Client: The target is a putative LuxR family regulatory protein from Pseudomonas sp. M47T1: MVHSGRGVSSVLSLVRSQDEISIGEFYDKAGDVLWLANLVHNALAIRIDTAVQQQLADSAAEAGLSPREREVLKWTAQGLTSVDVAKVLQLSERTVNFHIARCIEKLGVCNKLSAVVRAVLCGLI

The starting nanobody, numbered sequentially along its chain, is: QVQLQESGGGLVQPGGSLRLSCAASGTIYIYGAKGWYRQAPGKERELVASILYDGSAGYAESVEGRFTISRDNVKNTLYLQMNSLKPEDTAMYYCRDFFYNSWGQGTQVTVSS

Co-folded model of the target and the binder:
């Protein structure tokens, strides 16, 4: 019961970095979104596995992301601001922003949101 | 939407320990990041510890080695174990759910002799 009726929880990592819209509102309005939510939920559920985490890290390295760039992007994808990411990784905000900019460049995208989305969809984080 | 309630604060002497709890109820998302912030009087609220769904945790330099964040997904509770407390740790402590961008009401921690 706890996981299936809450497809809401699977979409958030992909969407949330952009806006303040609640994911619950998003799900209340669309049956087609339920399919996407199940896909994202399954991807997030398997990412708890340590072996999967190592595979994701290896894929990120193959894509040219440094371990630090991957780490910054992983925290950023969860909705932490650059100030908060800097705090928990013990970096300066400037250094966090530099790493995000490098991720944007290396992933061939235009902004932070796109970098997060591409990294998730390509299995890098 | 999620409701968050902190507990476990109080008055403690320097060097002492406290364990803060943050119980979540309502609509709960276990794959989102969670965190503890603190705010001392006259200061900005600051993140002191945060944890990802896979158990990865990060800490502010000022608390690393002394504080430990953890979570219990069965009880839907976030914890902050605070050891070796110092007067500068005195603050109102808040838990935050990053997925819902929701905050608890806070619990006061006071470290004084």
């Amino acid at each position: 019961m706890v996981h299936s009726g809450r497809g809401v929880s699977s979409v958030l990592s992909l969407v949330r970095s952009q806006d303040e819209i609640s994911i619950g509102e998003f799900y209340d309005k669309a049956g087609d979104v339920l399919w996407l939510a199940n896909l994202v939920h399954n991807a997030l559920a398997i990412r708890i596995d340590t072996a999967v985490q190592q595979q994701l890290a290896d894929s990120a390295a193959e894509a040219g992301l440094s371990p630090r760039e991957r780490e910054v992007l992983k925290w950023t994808a969860q909705g932490l601001t650059s100030v908060d990411v800097a705090k928990v990784l013990q970096l300066s905000e400037r250094t966090v922003n530099f790493h995000i900019a490098r991720c944007i460049e290396k992933l061939g995208v235009c902004n932070k949101l796109s970098a997060v989305v591409r990294a998730v969809l390509c299995g890098l984080i | 939407q999620v409701q968050l309630q902190e507990s476990g604060g109080g008055l403690v002497q320097p060097g002492g320990s406290l364990r803060l709890s943050c119980a979540a109820s309502g609509t709960i998302y276990i794959y989102g990041a969670k965190g503890w912030y603190r705010q001392a009087p006259g200061k900005e609220r600051e993140l002191v510890a945060s944890i990802l769904y896979d158990g990865s945790a990060g800490y502010a330099e000022s608390v690393e080695g002394r504080f430990t964040i953890s979570r219990d997904n069965v009880k839907n509770t976030l914890y902050l174990q605070m050891n070796s407390l110092k007067p500068e740790d005195t603050a109102m402590y808040y838990c935050r759910d990053f997925f819902y961008n929701s905050w608890g009401q806070g619990t006061q921690v006071t470290v004084s002799s």

Consultant: The structures and binding effects are predictions, not measurements, and may be mistaken.

Client: What does Y29Q/A57K do? In the binder, Y29 of CDR1 rests against target L44, and A57 of CDR2 only grazes target W75.

Consultant: Computed binding stays about level, so the starting sequence remains the working design. Q29 finds no lasting partner and K57 still only grazes W75, which suggests the tyrosine's contact is dispensable.

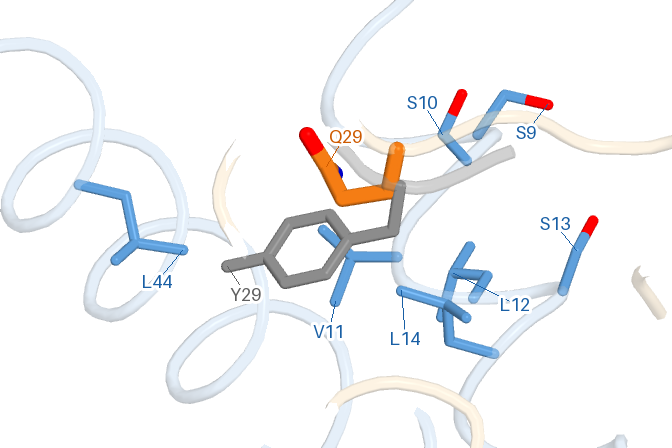
Y29Q near target L44 and S9 to L14, with the old side chain gray, the new one orange and target residues blue. Only one of the repeated predictions is pictured each time, with dashes for its possible hydrogen bonds; the text follows the consensus of the predictions, so the two can differ.

Client: What about Y29R, replacing that ring beside target L44 with a positive charge?

Consultant: Computed binding goes down. R29 has no stable contact, and binder Y31 leaves target I48, despite new contacts with target Q78 and G79 elsewhere. The glutamine variant also gives up L44, so the cost may come from arginine itself.

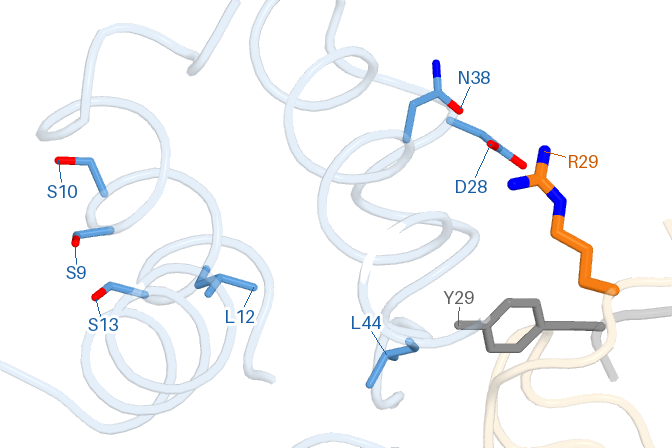
Y29R among target residues including S9, S10, N38 and L44.

Client: Binder G58, in CDR2, lightly brushes target W75 and V88. How does G58I fare?

Consultant: Computed binding goes down sharply, and no reliable complex is predicted. A branched side chain may not fit where glycine lets the backbone approach the target.

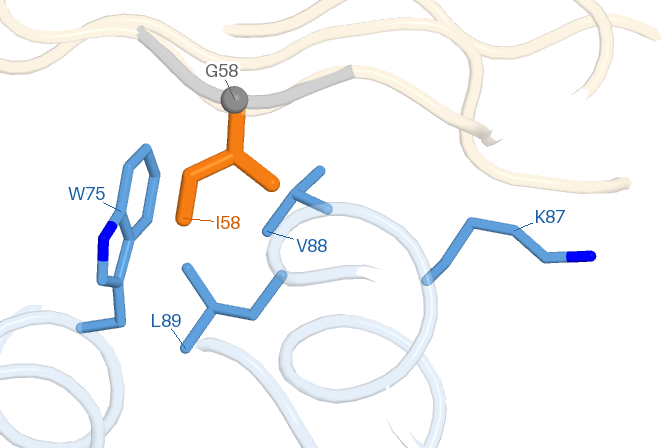
G58I laid onto the working design's pose, near target W75, K87, V88 and L89.

Client: And I51L? That CDR2 isoleucine hardly reaches target W75.

Consultant: There is little change in computed binding. Leucine makes the same marginal contact, as might be expected of a similar hydrophobic residue.

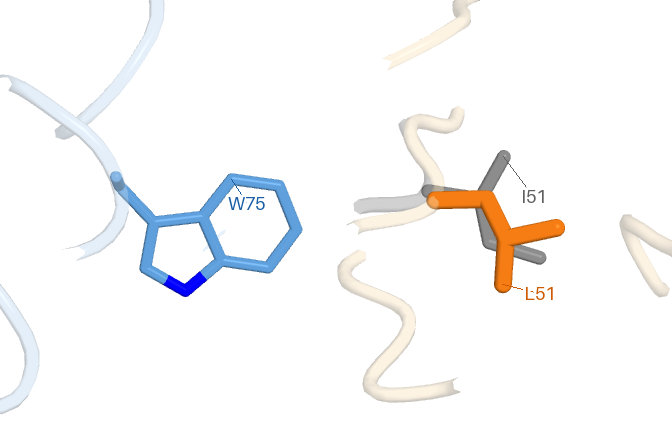
I51L beside target W75.

Client: Suppose the same residue at the edge of target W75 turns polar, with I51N.

Consultant: Computed binding again holds steady, and I51 stays. N51 still skims W75, although binder Y31 and Y53 lose their contacts with target I48 and R47. This side chain seems to contribute little directly.

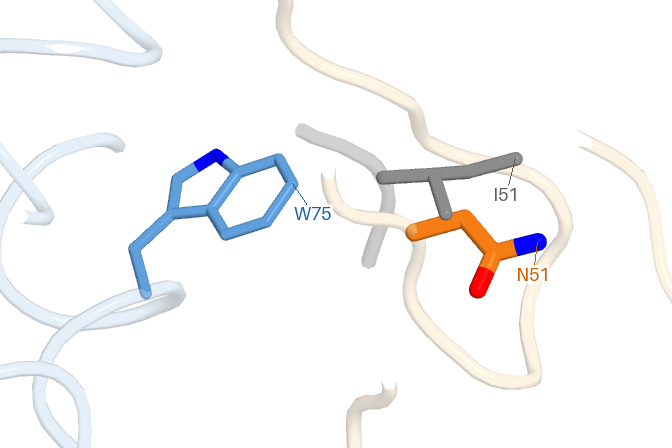
I51N beside target W75.

Client: D54 in CDR2 forms a salt bridge with target K74. What happens with D54T?

Consultant: Computed binding goes down. T54 has no steady partner, the binder shifts, and its Y31 comes away from target H41, L44 and A45. Neutral threonine cannot replace the charge pair, which probably helps hold the binder in position.

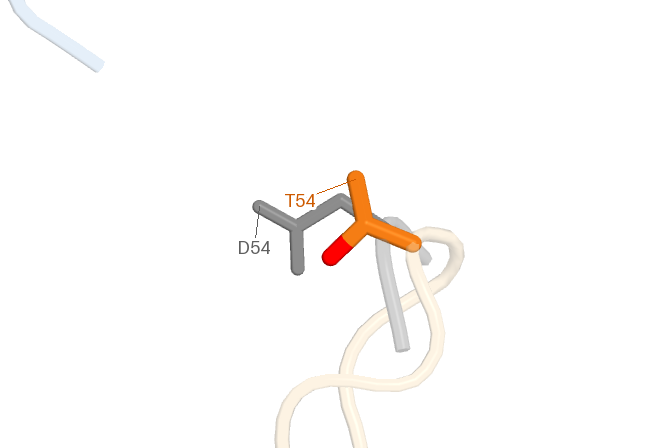
D54T with the old binder laid onto the new pose, and no target residue close enough to draw.

Client: How about Y59W/R96N? The backbone of Y59 in CDR2 hydrogen-bonds to target V88 and Q90, while R96 in CDR3 pairs with target D84.

Consultant: Together they send computed binding down. W59 keeps both backbone bonds, but the short, neutral N96 engages nothing consistently. The missing salt bridge is a plausible cause, though neither swap is tested alone.

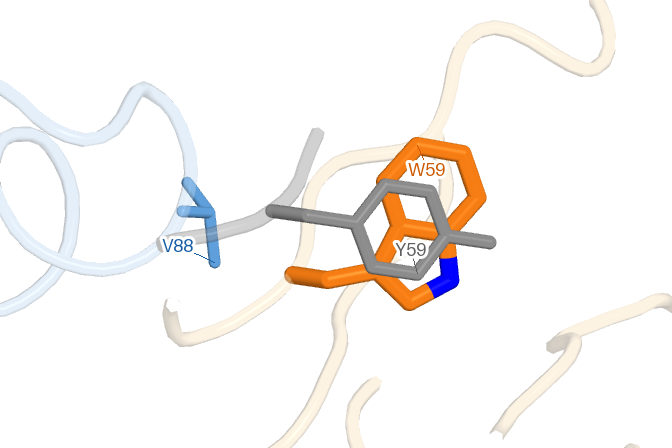
Y59W beside target V88.

Client: F98, in CDR3, lies against target L80. What does F98M give?

Consultant: About the same computed binding, so it is not kept. M98 covers L80 and also target G79. The binder's hydrogen bonds to target Q78 rearrange, and its Y31 loses target I48. A flexible hydrophobic chain can apparently stand in for the ring.

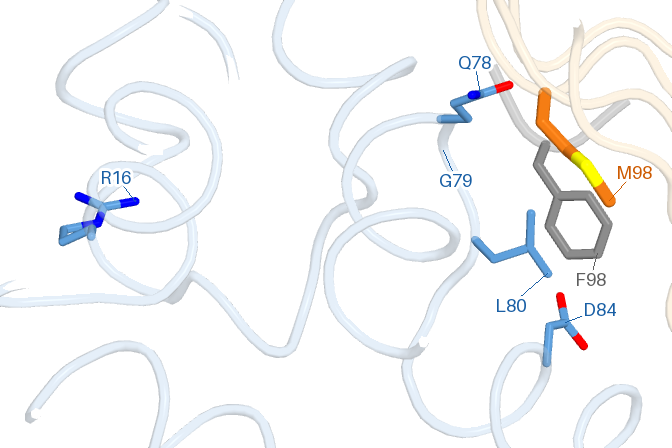
M98 replacing F98 near target R16, Q78, G79, L80 and D84.

Client: And F98D, exchanging the ring on target L80 for an acid?

Consultant: Computed binding goes down steeply, with no trustworthy placement of the binder. Aspartate probably suits this spot poorly because it removes hydrophobic cover from L80 and brings a negative charge near target D84.

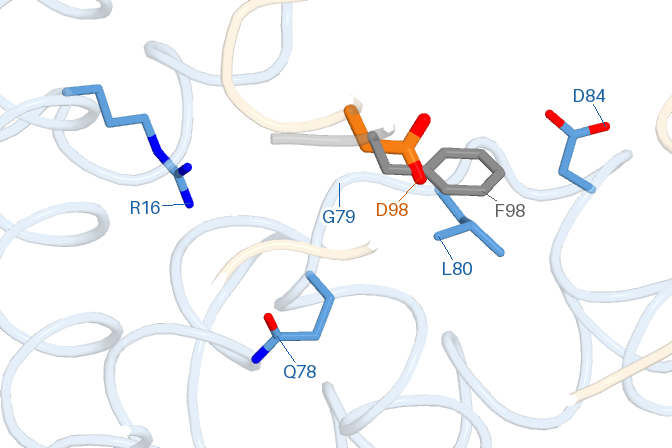
F98D near target R16, Q78, G79, L80 and D84.

Client: Y53 in CDR2 leans on target R47. What is the effect of Y53P?

Consultant: Computed binding goes up, and this variant becomes the working design. P53 sits against target Q78, and binder E46 adds packing against target K87. Proline may stiffen the loop in a useful shape. The gain comes even though binder Y31 loses target I48 and binder R96 loses its bridge to target D84, so that bridge is not always needed.

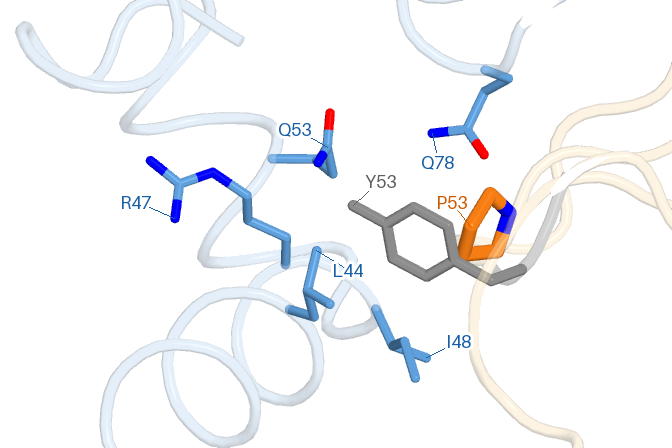
Y53P among target L44, R47, I48, Q53 and Q78.

Client: With P53 in place, what does F98L do where the phenylalanine meets target L80?

Consultant: It takes computed binding down. L98 still touches L80, while binder E46 loses its packing on target K87. Given the earlier methionine result, being hydrophobic seems insufficient here: reach and shape may matter too.

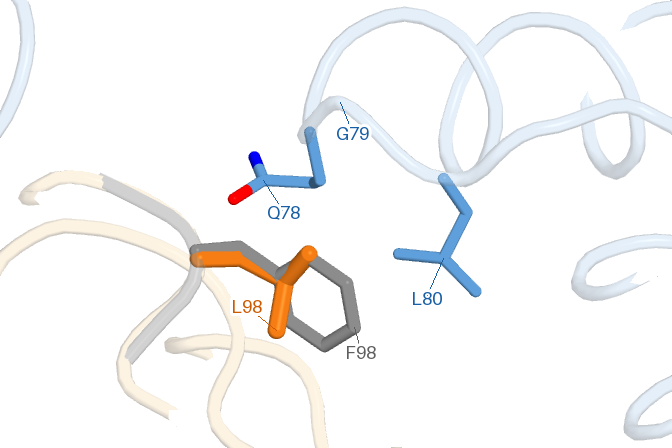
F98L near target Q78, G79 and L80, with the old binder laid onto the new pose.

Client: Binder S50, in CDR2, nestles against target W75. What about S50W?

Consultant: Computed binding goes down a long way, and the prediction settles on no convincing complex. Serine probably occupies a space too tight for a double ring.

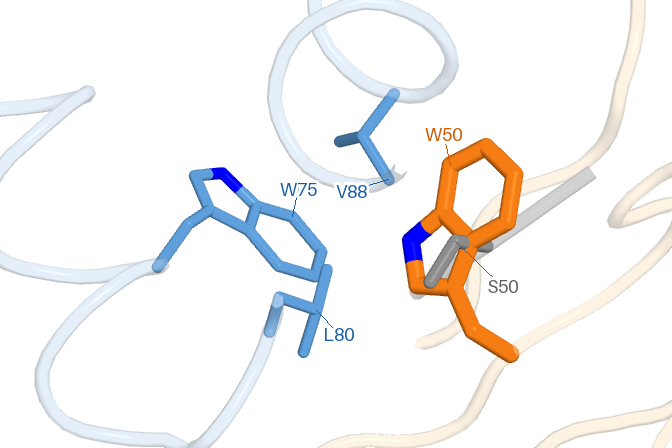
S50W near target W75, L80 and V88.

Client: And S50M, putting a flexible chain in that serine's place on target W75?

Consultant: Here too computed binding goes down heavily, without a dependable pose. Methionine is slimmer than tryptophan and also hydrophobic like its neighbors, so the limit appears to be size.

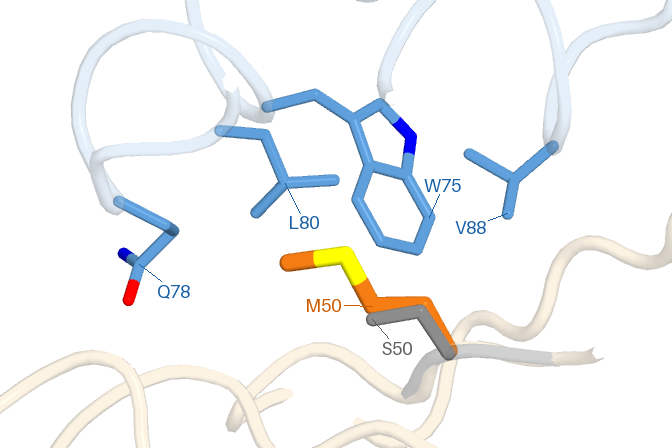
S50M laid onto the working design's pose, near target W75, Q78, L80 and V88.

Client: A33 in CDR1 touches target Q78 and hydrogen-bonds to it through the backbone. How does A33P turn out?

Consultant: Computed binding goes down markedly. P33 still touches Q78, but the hydrogen bond is gone. The binder shifts and its Y31 loses target H41, although its R96 regains target D84. Proline has no backbone NH and restricts the loop, either of which could explain the drop.

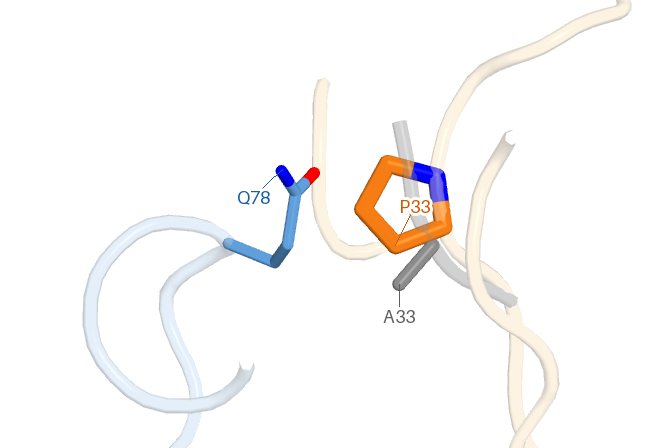
A33P beside target Q78, with the old binder laid onto the new pose.

Client: What comes of G58Q/F99W? Binder G58 skims target W75 and V88, and F99 in CDR3 rests on target L44.

Consultant: Computed binding goes far down, leaving no credible pose to inspect. Crowding at position 58 would fit the isoleucine result, but the larger ring at 99 could contribute as well.

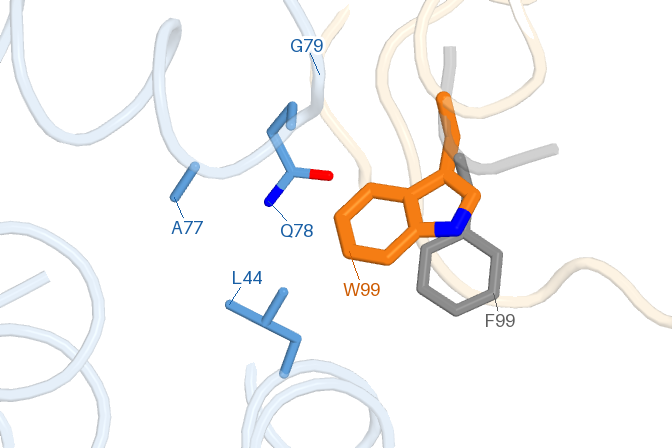
F99W near target L44, A77, Q78 and G79.

Client: And S50Y/Y59W? Binder S50 meets target W75, while the Y59 backbone bonds to target V88 and Q90.

Consultant: There is a large fall in computed binding, and the binder's placement is uncertain. W59 keeps its backbone bonds in the earlier pair, whereas each bulky replacement of S50 disrupts the prediction, so Y50 is the likelier cause.

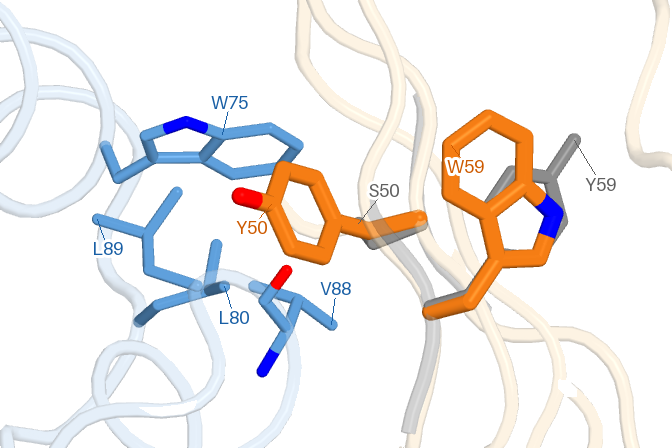
S50Y/Y59W laid onto the working design's pose, near target W75, L80, V88 and L89.

Client: What about D54V/A57F? Binder D54 now touches target Q53 as well as pairing with K74, and binder A57 just reaches target W75.

Consultant: Computed binding goes down severely, with no reliable arrangement of the two chains. Valine cannot form the salt bridge, echoing D54T, but the phenylalanine's share cannot be separated out.

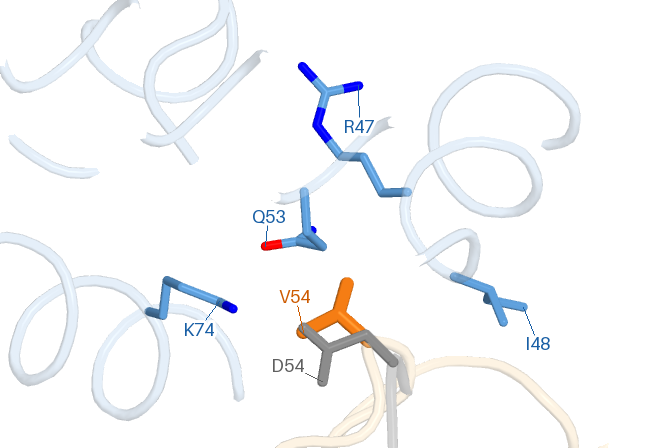
D54V laid onto the working design's pose, near target R47, I48, Q53 and K74.

Client: How does A57W/Y59K do? Binder A57 is at the fringe of target W75, and Y59 makes those backbone bonds to target V88 and Q90.

Consultant: Computed binding goes up, and both swaps enter the working design. W57 still only grazes W75, and K59 keeps the bond to Q90 but not V88. Binder Y31 regains target I48, and binder L47 packs against target K87 as binder E46 and A60 stop doing so. These contacts do not clearly explain the gain, and neither swap can be credited alone.

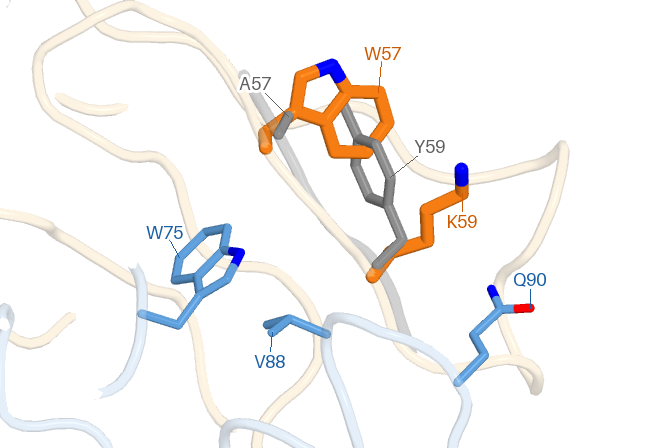
A57W/Y59K near target W75, V88 and Q90.

Client: Which design comes out best overall?

Consultant: The one carrying Y53P/A57W/Y59K, with a confidently predicted interface and computed binding far above the start: QVQLQESGGGLVQPGGSLRLSCAASGTIYIYGAKGWYRQAPGKERELVASILPDGSWGKAESVEGRFTISRDNVKNTLYLQMNSLKPEDTAMYYCRDFFYNSWGQGTQVTVSS

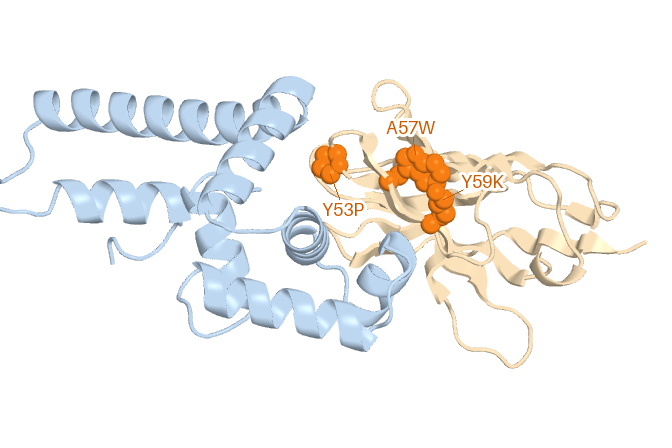
The whole final complex, target pale blue and binder pale orange, with side chains changed from the start as orange spheres.

Client: What does this target want from a binder?

Consultant: The predictions favor a close fit around target W75 and Q78. That means small residues at binder positions 50 and 58, L52 lying across this patch, proline at 53, and A33 with its backbone hydrogen bond. They also favor an acid at 54 facing target K74, and phenylalanine or possibly methionine at 98 over target L80.

Around that core, binder Y31 covers target H41, A45 and I48. Binder Y37 and R96 engage target D84, framework E46 and L47 meet target K87, and binder K59, E61 and E64 gather around target Q90. Most of these are not tested singly, and W57 and K59 are favored only as a pair.

Binder position 51 appears tolerant. The predictions argue against bulk at 50 or 58, proline at 33, arginine at 29, removing the charge at 54, and aspartate or leucine at 98.